# Mutating a nanobody against a *Pseudomonas* LysR-family protein

The target is a regulatory helix-turn-helix protein of the LysR family from *Pseudomonas*.

Target sequence: MGAEAALLRESLLSELDLNLLLTFAVLYRECSVSKAARCLRLGQPAVSNALARLRLYFNDPLFKRGYRRMNPTAKATRIAEAIFPALQGVQEALRCAGSTCAPQR

Starting nanobody, numbered sequentially along the chain: QVQLQESGGGLVQPGGSLRLSCAASGDFDSIDVVGWYRQAPGHQRELVAVKNASGGIVYTESVKGRFTISRDNARKMVYLQMNSLKPEDTAVYYCNAYNVSVSGGRFSYNRYWGQGTQVTVSS

In silico complex, binder last:
């Protein structure tokens, strides 16, 4: 049982696209596909596709239509609380450790 | 930079109410997400409520229907109205605020905490 859980976590992480998580961060901040698309300089279909993939990764709607806007789900908020500091930590580690290999973006 | 200071904690009987206030100084307008967390002795700090800039709100299950988070940008305040308080709500309550930026593929996350205010619910 424990080994099974560890394997699932590693498989999930290996399937994770970091750009997908950055798209999630903007979606969570804006709660709007159109605003997120403008912020990311992407077409709305690209952001919608990213949201669909995020929904599959996390097995959650992440955002539901509210009266005038999308509202985050409780799981989306838990993901944000966990992922944002992790993204910052990864970015900082890469900047500190690999100056010649630091990604351009 | 943002600094946060909580107030409004105290001793209250079960069933009572308290309103926590969090006064922000500095660039509060840049803050995307505000929230309240709590920590009882010997336990991890846990989420109580979060409100994002678009008005989406999430509460931990144990406080739904009893607690209300609000944000006043003009006064630079965050509030937590706590009704129908129970002994298990006893904790130090922390105001939290952060901003998130994604620009040119770079991620920025700046999170700020208050010093905490004690809430004690006991008969």
């Amino acid at each position: 049982m424990g080994a099974e859980a560890a394997l699932l976590r590693e498989s999930l992480l290996s399937e994770l696209d970091l750009n997908l998580l950055l798209t999630f961060a903007v979606l969570y901040r804006e709660c709007s596909v159109s605003k997120a698309a403008r912020c990311l300089r992407l077409g709305q279909p690209a952001v919608s596709n990213a949201l669909a993939r995020l929904r599959l990764y996390f097995n959650d709607p992440l955002f539901k239509r509210g009266y005038r806007r999308m509202n985050p789900t409780a799981k989306a908020t838990r993901i944000a609380e966990a992922i944002f500091p992790a993204l910052q930590g990864v970015q900082e580690a890469l900047r500190c450790a690999g100056s010649t290999c630091a990604p351009q973006r | 930079q943002v600094q946060l200071q909580e107030s409004g904690g105290g001793l209250v009987q079960p069933g009572g109410s308290l309103r926590l206030s969090c006064a922000a100084s500095g660039d509060f307008d840049s803050i995307d997400v505000v929230g309240w967390y709590r920590q009882a002795p010997g336990h991890q700090r846990e989420l109580v409520a979060v409100k994002n800039a678009s008005g989406g709100i999430v509460y931990t299950e144990s406080v739904k229907g009893r607690f209300t988070i609000s944000r006043d940008n003009a006064r630079k305040m965050v509030y937590l109205q706590m009704n129908s308080l129970k002994p298990e709500d006893t904790a130090v309550y922390y105001c939290n605020a952060y901003n998130v930026s994604v620009s040119g593929g770079r991620f920025s996350y700046n999170r700020y905490w208050g010093q905490g205010t004690q809430v004690t619910v006991s008969s």

All structures and binding outcomes here are predictions from a modeled interface, not measurements.

## Step 1: Tyr109→Lys

With Tyr109→Lys in CDR3, predicted affinity falls sharply. The tyrosine lies against the target's Phe84, Pro85 and Gln88, and its backbone hydrogen-bonds to Gln88. The lysine variant cannot be placed reliably, probably because a flexible, charged chain is a poor substitute for a ring on this largely nonpolar helical surface. Tyrosine stays.

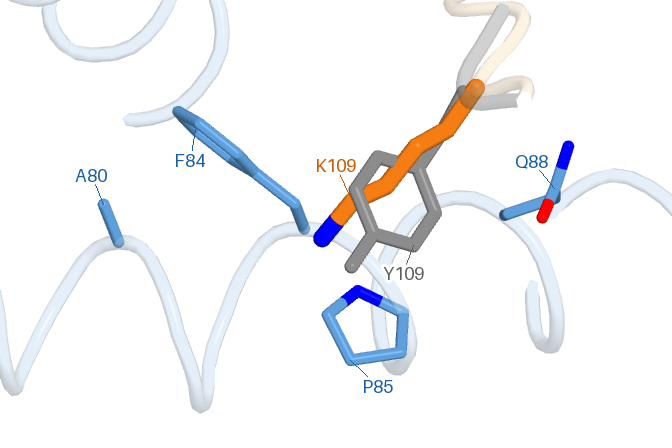
Tyr109→Lys laid onto the earlier design's pose, with the old side chain gray, the new one orange, and target Ala80, Phe84, Pro85 and Gln88 blue. Throughout, dashed lines are the polar contacts of just the one model drawn; the discussion ignores those that don't recur across predictions.

## Step 2: Ser54→Asn

Ser54→Asn in CDR2 raises predicted affinity. Like serine, asparagine hydrogen-bonds to the backbone of target Glu30 and, through its own backbone, to Arg69. Its longer amide side chain, both donor and acceptor, also rests against Glu30 and adds hydrogen bonds to target Glu30 and Lys35, which plausibly explains the gain. Nearby, binder Asn52 comes into contact with target Cys31. The mutation is carried forward.

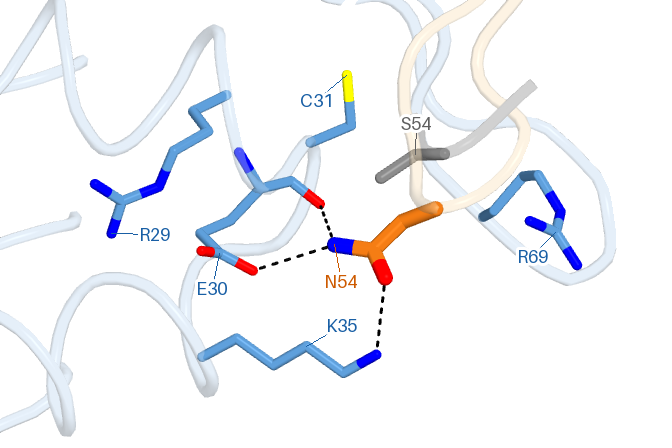
Ser54→Asn beside target Glu30, Cys31, Lys35 and Arg69.

## Step 3: Tyr109→Phe

Tyr109→Phe leaves computed binding about level with the best design so far. Phenylalanine preserves the contacts with target Phe84, Pro85 and Gln88, suggesting that the hydroxyl contributes little. Binder Asn52 loses its contact with target Cys31, and the mutation is not kept.

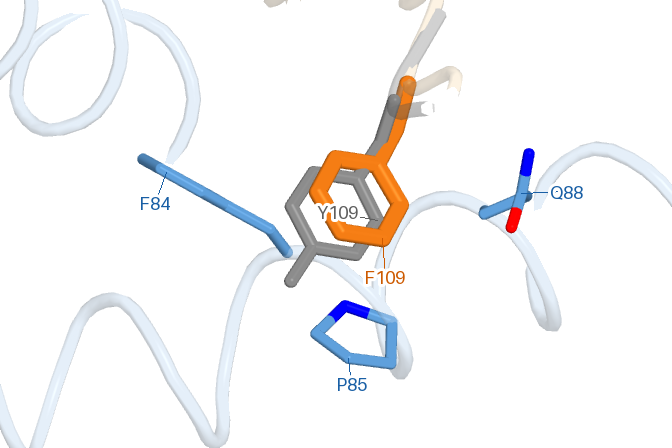
Tyr109→Phe against target Phe84, Pro85 and Gln88.

## Step 4: Asn52→Pro

After Asn52→Pro in CDR2, computed binding goes up. Proline gives up asparagine's hydrogen bond to the backbone of target Tyr28 but still touches Cys31. Binder Gly56 gains a backbone hydrogen bond to target Asn71, while binder Asn54 loses its bonds to the Glu30 backbone and Arg69. Proline restricts the backbone and may favor a loop shape that fits better overall. This becomes the best design so far.

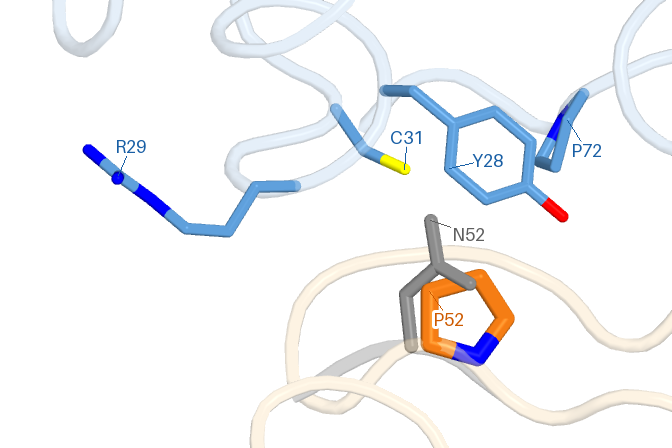
Asn52→Pro among target Tyr28, Arg29, Cys31 and Pro72.

## Step 5: Arg106→Tyr

Arg106→Tyr in CDR3 makes little difference to predicted affinity. Either residue only grazes target Gln91, so trading a charge for a ring apparently has little to act on. Arginine is retained.

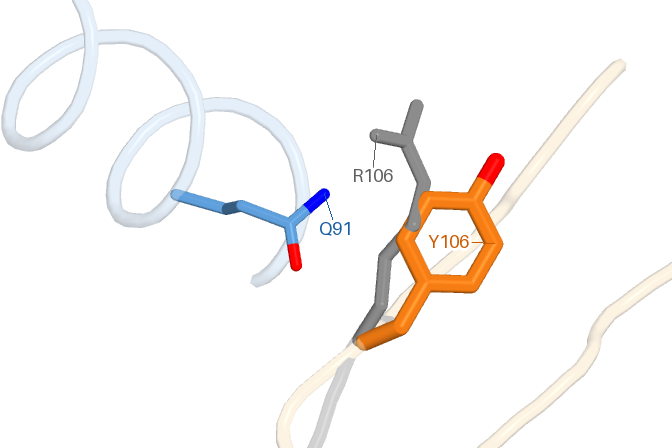
Arg106→Tyr near target Gln91.

## Step 6: Ile57→Ala + Tyr109→Phe

With Ile57→Ala + Tyr109→Phe, predicted affinity rises. Position 57 in CDR2 makes no lasting target contact before or after, and Phe109 repeats tyrosine's contacts with target Phe84, Pro85 and Gln88. Binder Asn54 no longer rests against target Glu30. These contacts do not explain the gain. Tyr109→Phe was neutral in an earlier background and Ile57→Ala is untested alone, so neither can take the credit. Both are carried forward.

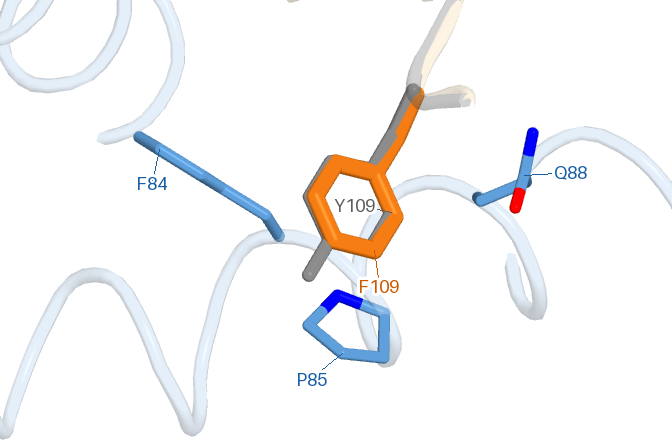
Tyr109→Phe, one mutation of the pair, with target Phe84, Pro85 and Gln88.

## Step 7: Phe107→Thr

Phe107→Thr in CDR3 sends computed binding steeply down. The phenyl ring nestles among target Leu22, Phe84, Leu87 and Gln88, bridging two helices, while its backbone hydrogen-bonds to Gln91. The threonine variant has no dependable modeled fit. A small, polar side chain probably cannot fill this hydrophobic site, and phenylalanine stays.

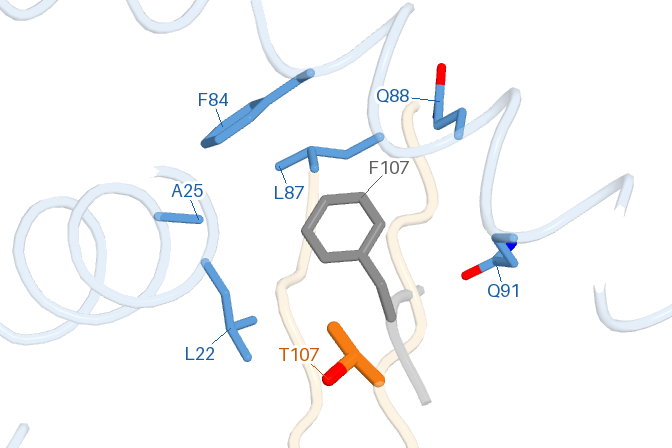
Phe107→Thr among target Leu22, Ala25, Phe84, Leu87, Gln88 and Gln91.

## Step 8: Gly55→Gln

Gly55→Gln in CDR2 brings a large fall in predicted affinity. Glycine sits just within reach of target Cys31, Arg69, Met70 and Asn71; with glutamine, the binder's placement becomes uncertain. There may be no room for the side chain, or the turn may need backbone angles that glycine adopts most easily. The mutation is dropped.

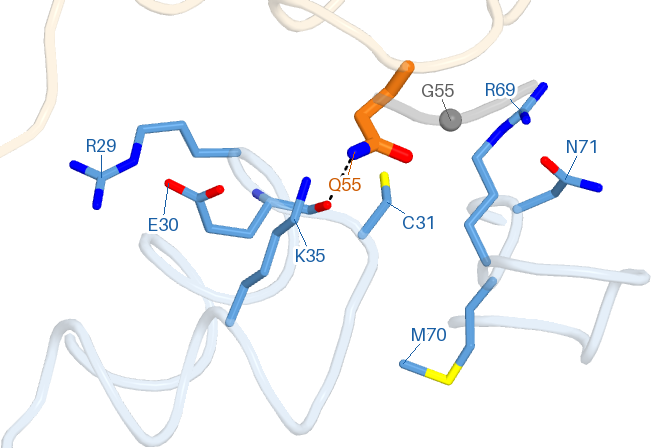
Gly55→Gln near target Cys31, Arg69, Met70 and Asn71.

## Step 9: Pro52→Ile

With Pro52→Ile, computed binding holds roughly steady. In the best design so far, proline touches target Tyr28, Cys31 and Pro72. Isoleucine keeps these and reaches Arg29, while binder Asn54 gains a hydrogen bond and close contact with target Glu30. The added contacts bring no net benefit, perhaps because proline's rigidity is lost. Proline stays.

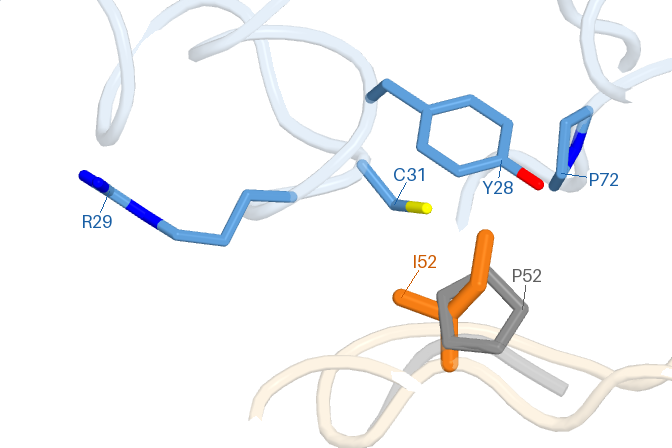
Pro52→Ile among target Tyr28, Arg29, Cys31 and Pro72.

## Step 10: Ser101→Trp

Ser101→Trp in CDR3 leaves predicted affinity essentially unchanged. Despite its size, tryptophan only brushes target Arg29, as serine does, so the ring seems to find no surface to cover. Serine is retained.

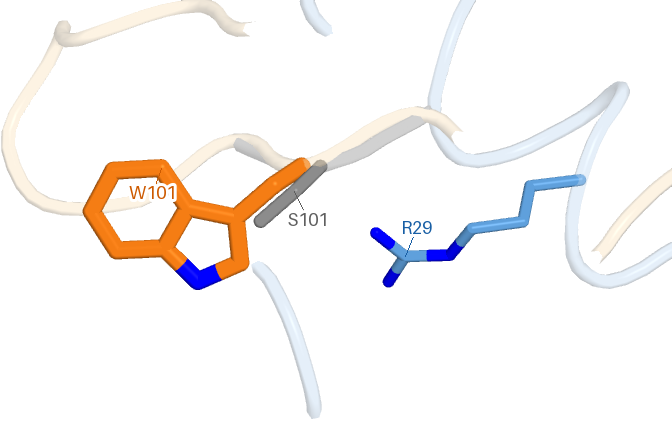
Ser101→Trp near target Arg29.

## Step 11: Phe109→Ile

After Phe109→Ile, computed binding goes down by a wide margin. Isoleucine keeps the contact with target Phe84 and the backbone hydrogen bond to Gln88, but no longer lies against Pro85 or Gln88. Since tyrosine and phenylalanine both serve here and lysine does not, the site appears to need a broad, flat ring more than hydrophobicity alone. Phenylalanine stays.

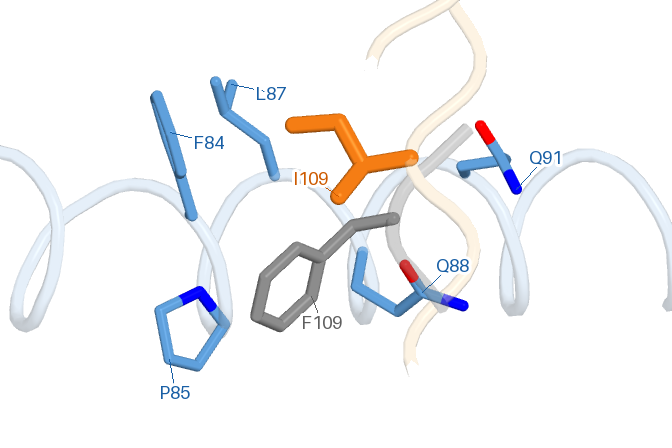
Phe109→Ile beside target Phe84, Pro85 and Gln88.

## Step 12: Gly56→Gln

Gly56→Gln in CDR2 lowers predicted affinity. Glutamine touches and hydrogen-bonds to target Asn71, but glycine's backbone bond to that residue disappears. Binder Pro52 also loses contact with target Pro72, although binder Asn54 gains a hydrogen bond to target Glu30. The new interactions seem not to repay the disturbance to the loop, and glycine is kept.

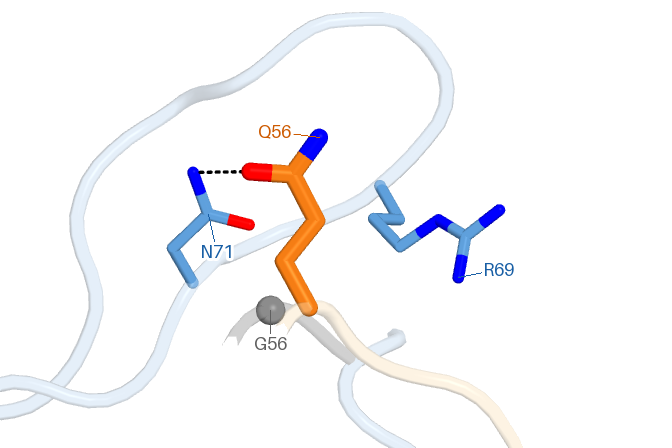
Gly56→Gln beside target Arg69 and Asn71.

## Step 13: Pro52→Phe + Ser108→Asp

With Pro52→Phe + Ser108→Asp, predicted affinity falls steeply. Phe52 still meets target Tyr28, Cys31 and Pro72, but the binder shifts: Gly56 loses its backbone bond to target Asn71, and Val58 leaves target Ala74. In CDR3, Asp108 skims target Gln91, whereas serine has no lasting contact. The bulky ring may push CDR2 out of place, but its effect cannot be separated from that of the new charge. Neither mutation is kept.

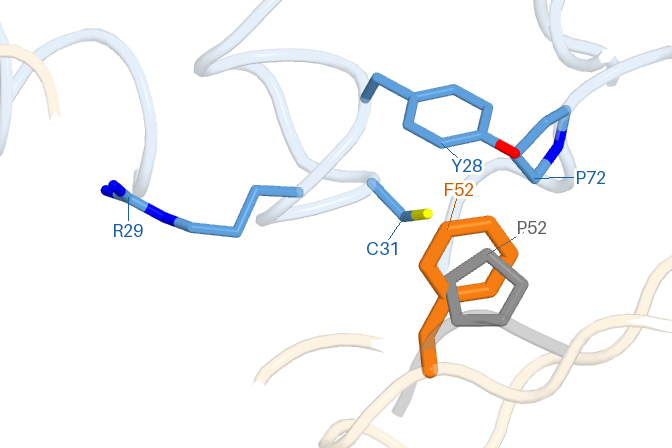
Pro52→Phe, one mutation of the pair, with target Tyr28, Arg29, Cys31 and Pro72.

## Step 14: Asp32→Gly

Asp32→Gly in CDR1 takes computed binding far down. Aspartate rests against target Arg29, placing a negative group near a positive one, and glycine loses that contact. Lost packing, lost attraction and a looser loop could all contribute. Aspartate remains.

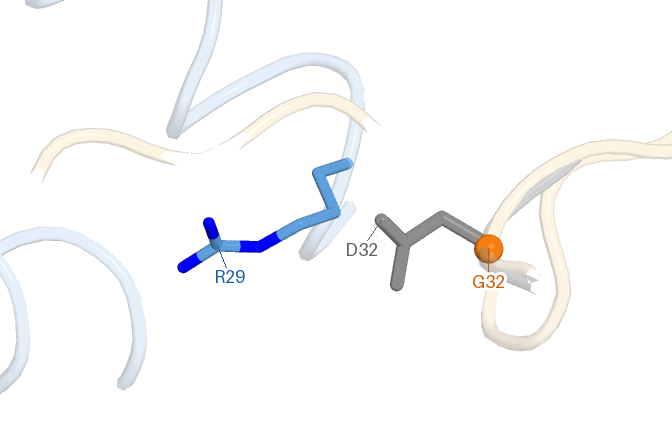
Asp32→Gly beside target Arg29.

## Step 15: Gly105→Ser

Gly105→Ser in CDR3 hardly moves predicted affinity. Glycine lightly touches target Gln91, and serine adds only a glancing contact with Leu22. This peripheral position seems to accept a small side chain without benefit, and the mutation is not adopted.

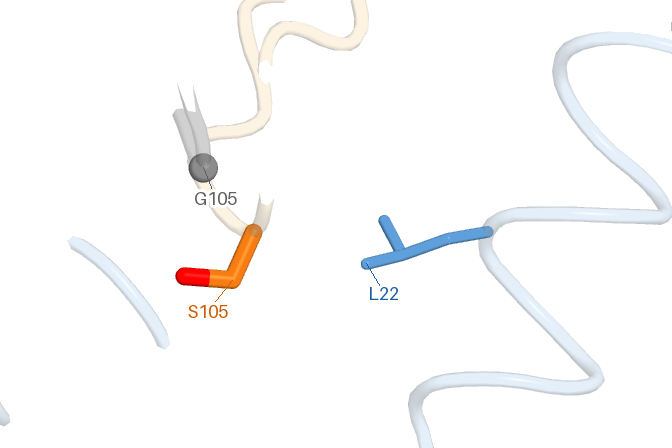
Gly105→Ser near target Leu22.

## Step 16: Gly56→Val

With Gly56→Val, computed binding goes down. Valine leans on target Asn71, but the backbone hydrogen bond is gone, as is the contact between binder Pro52 and target Pro72. Polar glutamine and nonpolar valine cause these same losses, suggesting that the loop fits best with no side chain here. Glycine stays.

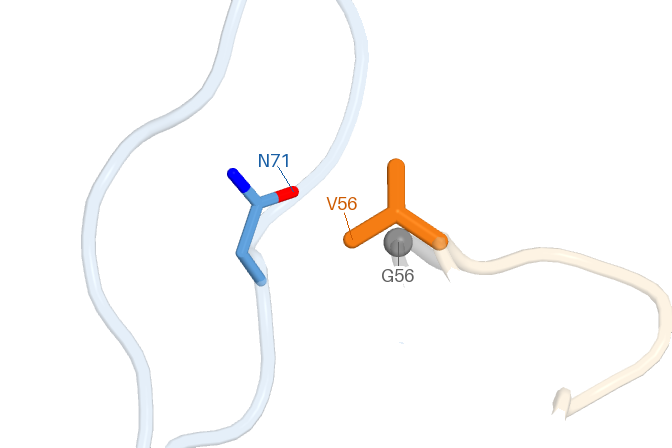
Gly56→Val beside target Asn71.

## Asn52→Pro + Ser54→Asn + Ile57→Ala + Tyr109→Phe

The best design overall is the one reached in step 6. It carries these four mutations, and its predicted affinity is far above that of the starting nanobody.

Final sequence: QVQLQESGGGLVQPGGSLRLSCAASGDFDSIDVVGWYRQAPGHQRELVAVKPANGGAVYTESVKGRFTISRDNARKMVYLQMNSLKPEDTAVYYCNAYNVSVSGGRFSFNRYWGQGTQVTVSS

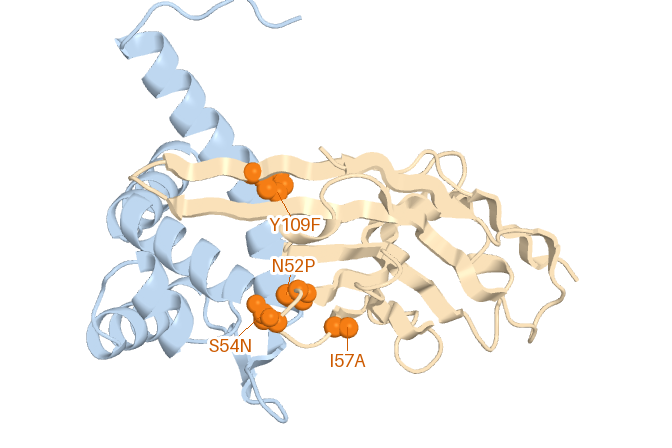
The whole final complex, with the target pale blue, the binder pale orange, and the side chains that differ from the start as orange spheres.

## What this target wants from a binder

The predictions favor aromatic CDR3 side chains on the target's helices: Phe107 among Leu22, Phe84, Leu87 and Gln88, and phenylalanine or tyrosine at 109 across Phe84, Pro85 and Gln88. Binder Tyr98, Val100 and Val102 extend this nonpolar patch, while Tyr37 hydrogen-bonds to target Glu81 and Arg111 forms a salt bridge with it, though no step tests these positions.

In CDR1, the models favor keeping Asp32 against target Arg29. In CDR2, they favor proline or isoleucine at 52 against target Tyr28, Cys31 and Pro72, asparagine over serine at 54, and glycines at 55 and 56, the latter's backbone bonding to target Asn71.

The mutations tried at peripheral binder positions 101, 105 and 106 offer no predicted gain. The changes to avoid are removing the rings at 107 or 109, stripping the side chain from 32, adding bulk at 55 or 56, and combining Phe52 with Asp108.